User: Here is the target, a peptidase C39-like domain-containing protein from Eubacteriales: MIKKIPKETTTYHFYNANPKGRRTTDCVVRAICTALEQDYNTTVMELAEMQCKTGFDDGDKKLYDKYLQSKGWVKHNQPKKRDNTKFTGKEFCKELNCNIAAVGVTVIANIGGHHIVCIKEHYDGDAYGLHKVYDIWDSTDGCIGNYWTKAR

And the starting minibinder: QNSTIRLIPPGETNEELKAWLKRMLAKFKKDLAKAKKSGKEDAPEVIEILEIKIKQTKMVQKILKEEGELSEETKEEFNMN

Predicted complex (target, then binder):
Amino acid sequence: MIKKIPKETTTYHFYNANPKGRRTTDCVVRAICTALEQDYNTTVMELAEMQCKTGFDDGDKKLYDKYLQSKGWVKHNQPKKRDNTKFTGKEFCKELNCNIAAVGVTVIANIGGHHIVCIKEHYDGDAYGLHKVYDIWDSTDGCIGNYWTKAR
Amino acid sequence: QNSTIRLIPPGETNEELKAWLKRMLAKFKKDLAKAKKSGKEDAPEVIEILEIKIKQTKMVQKILKEEGELSEETKEEFNMN
Repeated sequence: MIKKIPKETTTYHFYNANPKGRRTTDCVVRAICTALEQDYNTTVMELAEMQCKTGFDDGDKKLYDKYLQSKGWVKHNQPKKRDNTKFTGKEFCKELNCNIAAVGVTVIANIGGHHIVCIKEHYDGDAYGLHKVYDIWDSTDGCIGNYWTKAR
Repeated sequence: QNSTIRLIPPGETNEELKAWLKRMLAKFKKDLAKAKKSGKEDAPEVIEILEIKIKQTKMVQKILKEEGELSEETKEEFNMN
């Protein structure tokens, strides 16, 4: 049976950074290596090293927050819309796409509680791109929690 | 209060920001022309987004020209804080 690839949308792009092509619960590694443009295996090993140094549990937000900080990323509080409600992934991508300050910015974000994704511009061979959630399933209906951006 | 998304500004000085806005305006206009010719299913949404970005870029360019710098209020409005 051929594994289905979820439909491309204006806010979702299918991408599996797992080098063996397996669809597993490796969202932390997938999101981080995609956002950092870093080798998947290197990311696994460096997260494991951080776990050894800190004692934080595998996949724990405290663990990967510490790791991202060590890579020069800055954690932000959960964003809210003007009516003080949460953004979905779809709404967050649309907000980024309509803001010139977001051009070229890659985001790592909690989505749907404990899940984590990379959000970045996706180009389809052309000069223009939309910020999309990169994931192995369309997680864009989940609510955005904390997010991280790279300090300049 | 966390009512808006925070992004890192594209330059440290007014001259760097001015240069960046000029490049972005040229890029968005080029991308808009491509989107109008593309025939892609998402082209109408991309066109709308690019028109918004062009308008924002021109607004910030005008503010910089007329005021010489961006106020903290303006930086907040455009998520450049």

Where do they meet?

Reply: Binder helices 1 and 2 lie against the target's Lys94–Val103 stretch and the loop around its Tyr128, while the binder's N-terminal loop reaches target Tyr147. All structures and binding changes here are computed, not measured in a lab.

User: Would D31Y hurt how this binder sticks to the target?

Reply: No, it's predicted to help. In helix 1, Asp31 rests against target Tyr128, whereas Tyr31 also covers target Ala127. Binder Lys27 gains a hydrogen bond to target Tyr123, though binder Lys40 loses its salt bridge to target Asp124. An uncharged, more hydrophobic side chain probably suits this aromatic patch better than a carboxylate. This variant becomes the current lead.

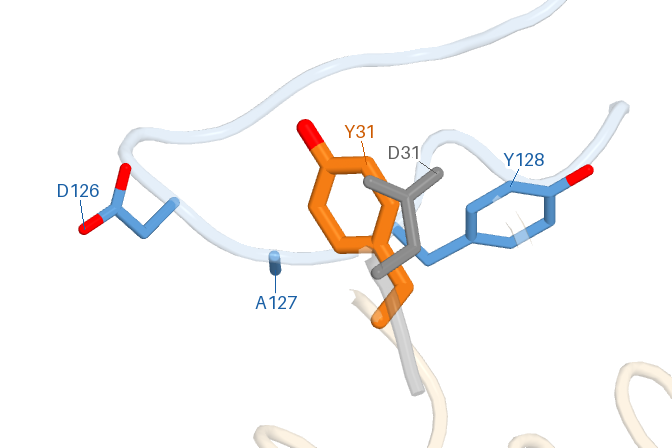
D31Y near target Asp126, Ala127 and Tyr128, with the old side chain gray, the new one orange and target residues blue. Here and below, any dashes link polar atoms that lie close in one sampled model; the text follows the consensus of the predictions, so the two can differ.

User: Does W20R leave the target bound more firmly than the current lead does?

Reply: Yes, more firmly, by prediction. Trp20, in helix 1, lies on target Ile100 and Val103, yet Arg20 makes no lasting contact. Binder Met24 now reaches Ile100, and binder Lys34 hydrogen-bonds to the target's Ala127 backbone. Neighbours settling differently may account for the gain, but arginine's own role is unexplained. The edit is kept.

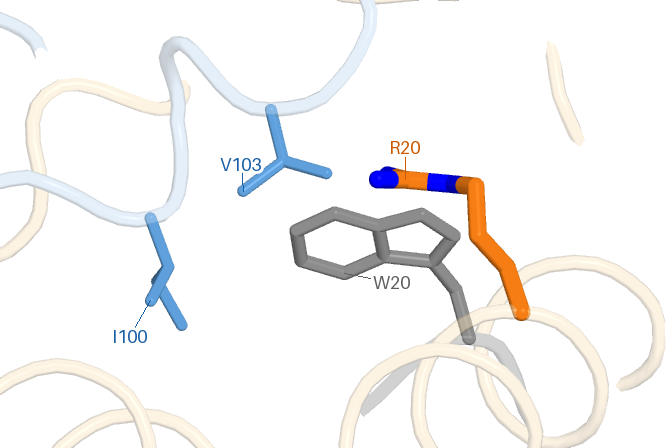
W20R with target Ile100 and Val103.

User: What is the expected binding outcome of N79S?

Reply: Probably unchanged binding. Near the binder's C-terminus, asparagine and serine both only graze target Asn99 and Ala101, so little seems to be at stake. The current lead stays.

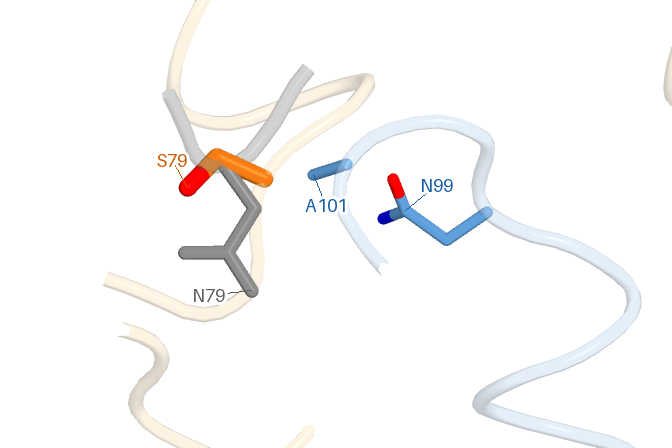
N79S with target Asn99 and Ala101.

User: Is the I63V variant a gain or a loss for binding?

Reply: Seemingly neither; a predicted wash. Neither side chain at this helix 2 position holds a contact with the target, which may be why losing a methyl group goes unnoticed. Ile63 stays.

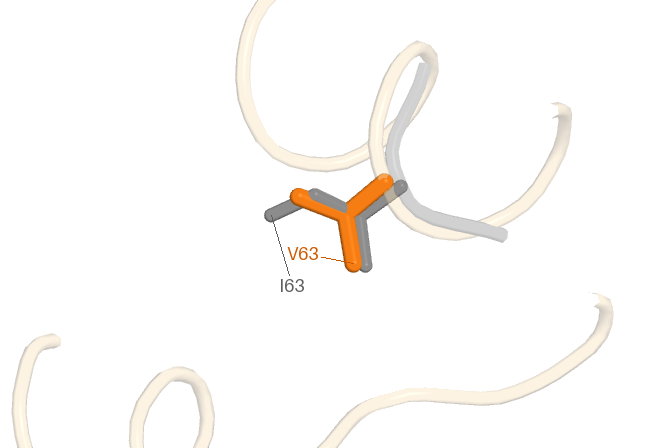
I63V, with no target residue close enough to draw.

User: Would Y31I hurt binding?

Reply: No, the prediction shows no real effect. In the current lead, Tyr31 touches target Tyr123, Ala127 and Tyr128. Ile31 keeps only Tyr128, to which binder Ser38 adds a hydrogen bond. Hydrophobic contact with Tyr128 may therefore be enough, without a ring. Tyr31 remains.

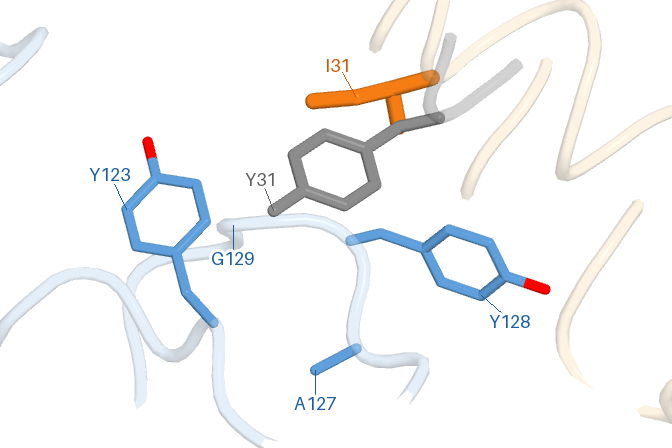
Y31I with target Tyr123, Ala127, Tyr128 and Gly129.

User: Does F78A give a firmer hold than the current lead?

Reply: No, the modelled hold is about as firm. Phe78, in helix 3, merely brushes target Asn99 and Ala101, and alanine has no persistent contact. The ring apparently adds little in this pose. The edit is not kept.

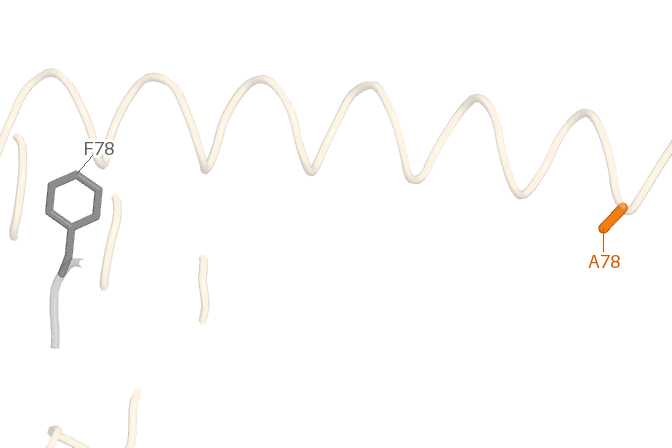
F78A, with the old binder laid onto the new pose and no target residue close enough to draw.

User: What should I expect from K27H?

Reply: Binding is predicted to stay about the same. Both residues hydrogen-bond from helix 1 to target Tyr123, and histidine also leans against it. Meanwhile, binder Lys34 and Ala35 lose contact with target Tyr128, so gains and losses may cancel. Lys27 stays.

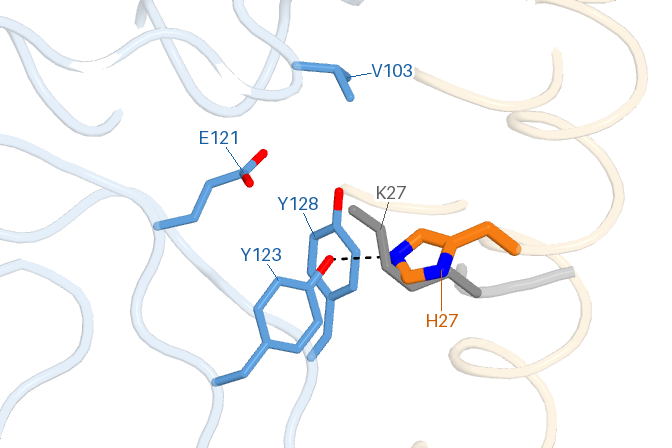
K27H with target Val103, Glu121, Tyr123 and Tyr128.

User: Is F28Y a gain or a loss?

Reply: A large predicted loss. Both rings sit on target Val103 from helix 1, but binder Lys34 loses its salt bridge to target Asp126, and binder Ile49 and Ile52 come away from target Lys94 and Cys98. The added hydroxyl may be hard to accommodate in this hydrophobic spot, disturbing both helices. Phe28 stays.

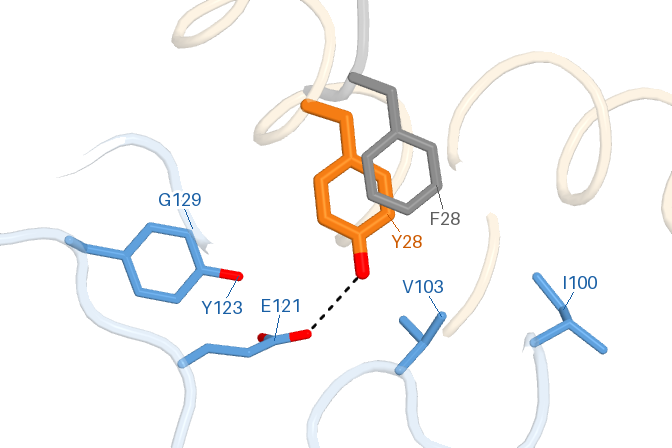
F28Y with target Ile100, Val103, Glu121, Tyr123 and Gly129.

User: Would N2D weaken the binder's grip?

Reply: No, little change is expected. In the N-terminal loop, Asn2 hydrogen-bonds through its backbone to target Arg82, while Asp2 forms a salt bridge with that residue. The charges match, but such a pair at a flexible end may be worth no more than the bond it replaces. Asn2 remains.

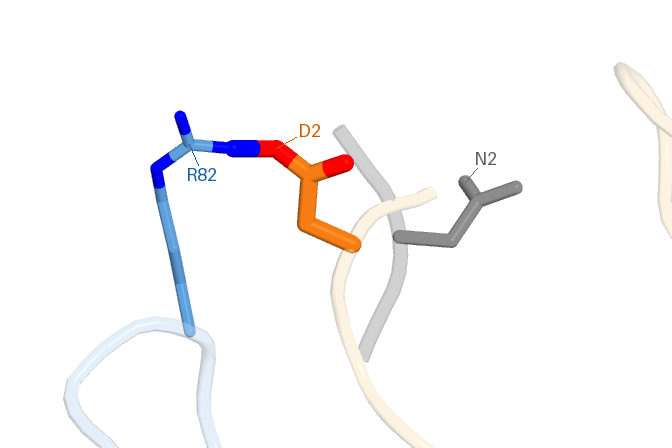
N2D with target Arg82.

User: Is the target held more firmly with P10N?

Reply: No, about as firmly in the prediction. Pro10, in the same loop, rests on target Arg152, which asparagine only skims. Binder Ile8 picks up target Thr149, perhaps compensating. The current lead stands.

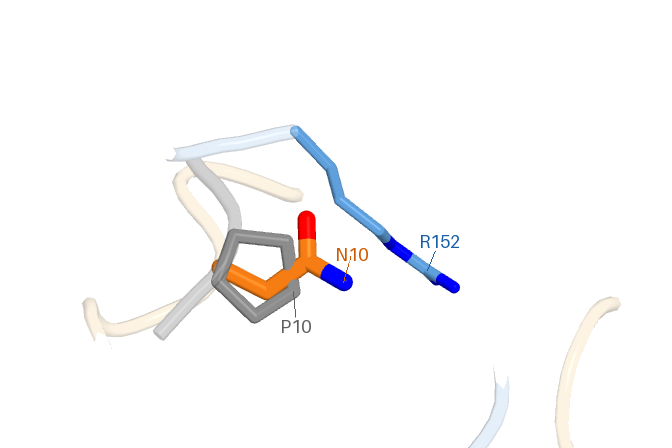
P10N with target Arg152.

User: What is the expected outcome of F78K?

Reply: Probably unchanged binding. Like alanine, lysine gives up the ring's faint contact with target Asn99 and Ala101, again suggesting that this side chain matters little here. Phe78 stays.

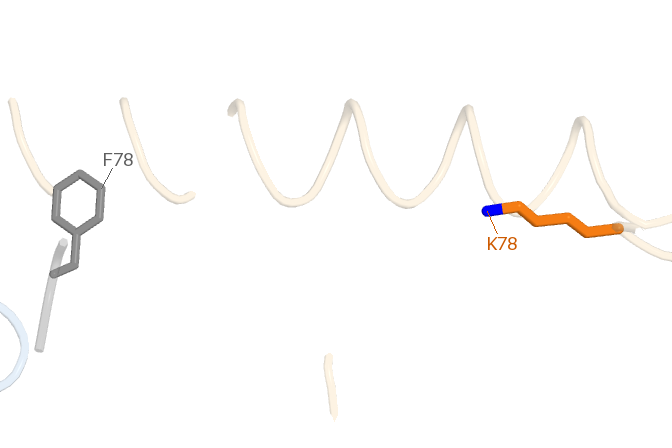
F78K, with the old binder laid onto the new pose and no target residue near enough to show.

User: Does I8Q come out as a gain or a loss?

Reply: A predicted gain. Ile8, in the N-terminal loop, touches target Val74, whereas Gln8 has no steady partner, and the pose shifts. Binder Ser3 now lies against target His76 and makes a backbone hydrogen bond to it. Binder Ile5 leaves target Phe87, Phe92 and Glu95 for Ala101. Removing a hydrophobic anchor may free the loop to settle more favorably. This variant becomes the current lead.

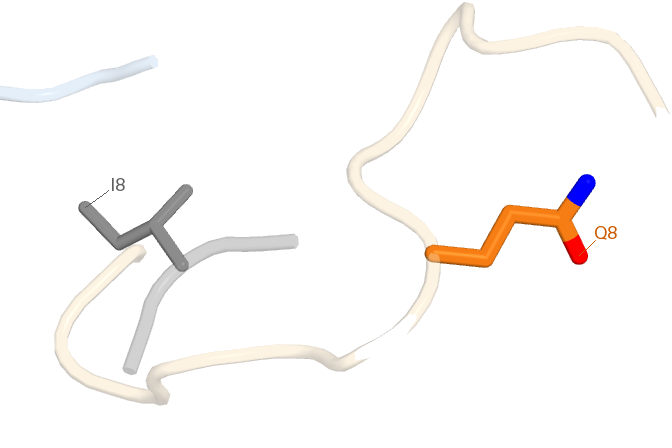
I8Q, with the old binder laid onto the new pose and no target residue within drawing range.

User: Would S3E hurt binding?

Reply: No, it's computed to have no real effect. Glutamate keeps serine's contacts with target His76 and also reaches target Val74. The hydrogen bond uses the binder's backbone, which probably explains the tolerance. Ser3 stays.

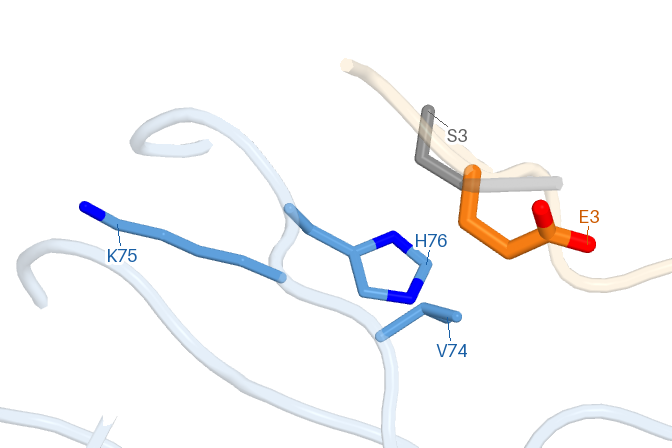
S3E with target Val74, Lys75 and His76.

User: Does V60L bind more firmly than the current lead?

Reply: No, predicted binding is about equal. From helix 2, Val60 hardly reaches target Ile100, while the longer leucine settles against it. Binder Ile5 loses target Ala101, however, possibly offsetting the extra hydrophobic contact. Val60 remains.

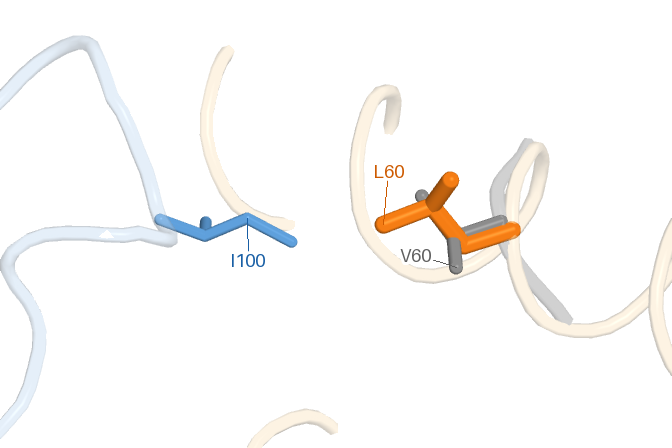
V60L with target Ile100.

User: What outcome is expected for P9R?

Reply: Binding is expected to hold level. Pro9 lies against target Arg152, while arginine instead hydrogen-bonds to the target backbone at Ala101 and Val103. The loop seems to trade one modest contact for another. Pro9 stays.

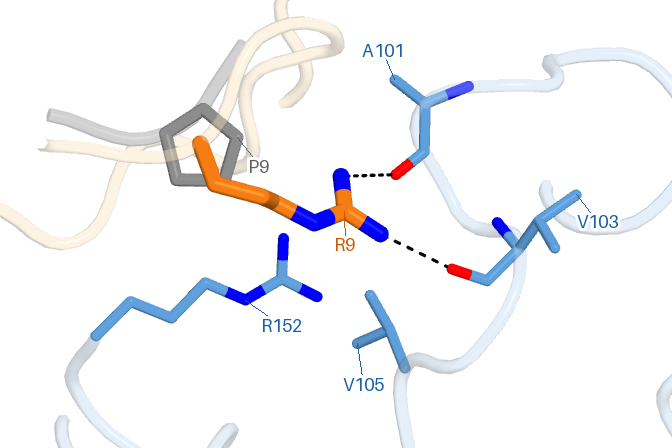
P9R with target Ala101, Val103, Val105 and Arg152.

User: Is E45R a gain or a loss?

Reply: Seemingly neither, going by the prediction. Glu45, in helix 2, hydrogen-bonds to target Thr10, which arginine scarcely touches. Even with the charge reversed, that bond appears dispensable. Glu45 stays.

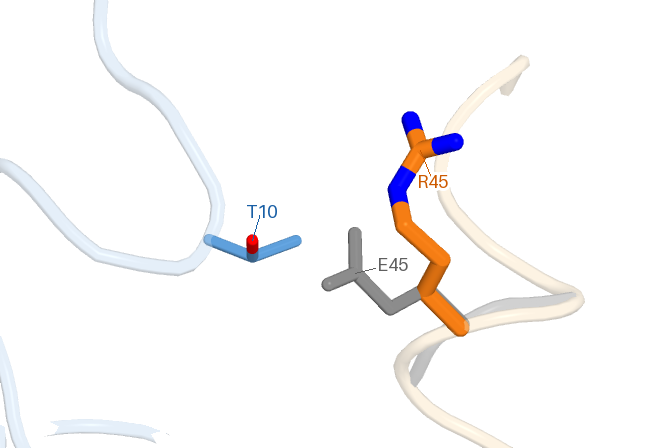
E45R with target Thr10.

User: Which design is best overall?

Reply: The one carrying D31Y, W20R and I8Q, predicted to bind far better than the start, with a confidently modelled interface: QNSTIRLQPPGETNEELKARLKRMLAKFKKYLAKAKKSGKEDAPEVIEILEIKIKQTKMVQKILKEEGELSEETKEEFNMN

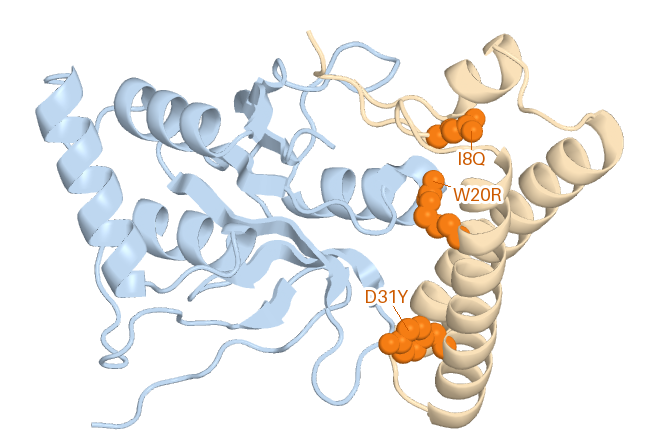
The final complex, with the target pale blue, the binder pale orange and side chains that differ from the start as orange spheres.

User: What does this target want from a binder?

Reply: The predictions favor hydrophobic side chains at binder positions 5, 7, 24 and 28, covering the target's Ile100, Ala101 and Val103 between them. Around target Tyr123–Tyr128, they favor tyrosine or isoleucine at binder position 31, beside a hydrogen-bonding residue at 27.

In the final model, binder Val46, Ile49 and Ile52 add hydrophobic contacts, binder Lys53 and Gln56 hydrogen-bond to the target backbone at Asn97, Cys98 and Ile100, and binder Lys34 and Lys40 pair with target Asp126. No variant tests these directly.

The predictions also prefer arginine to tryptophan at binder position 20 and glutamine to isoleucine at 8, so a hydrophobic contact is not always worth keeping. What they disfavor is aspartate at 31 and, strongly, tyrosine in place of binder Phe28.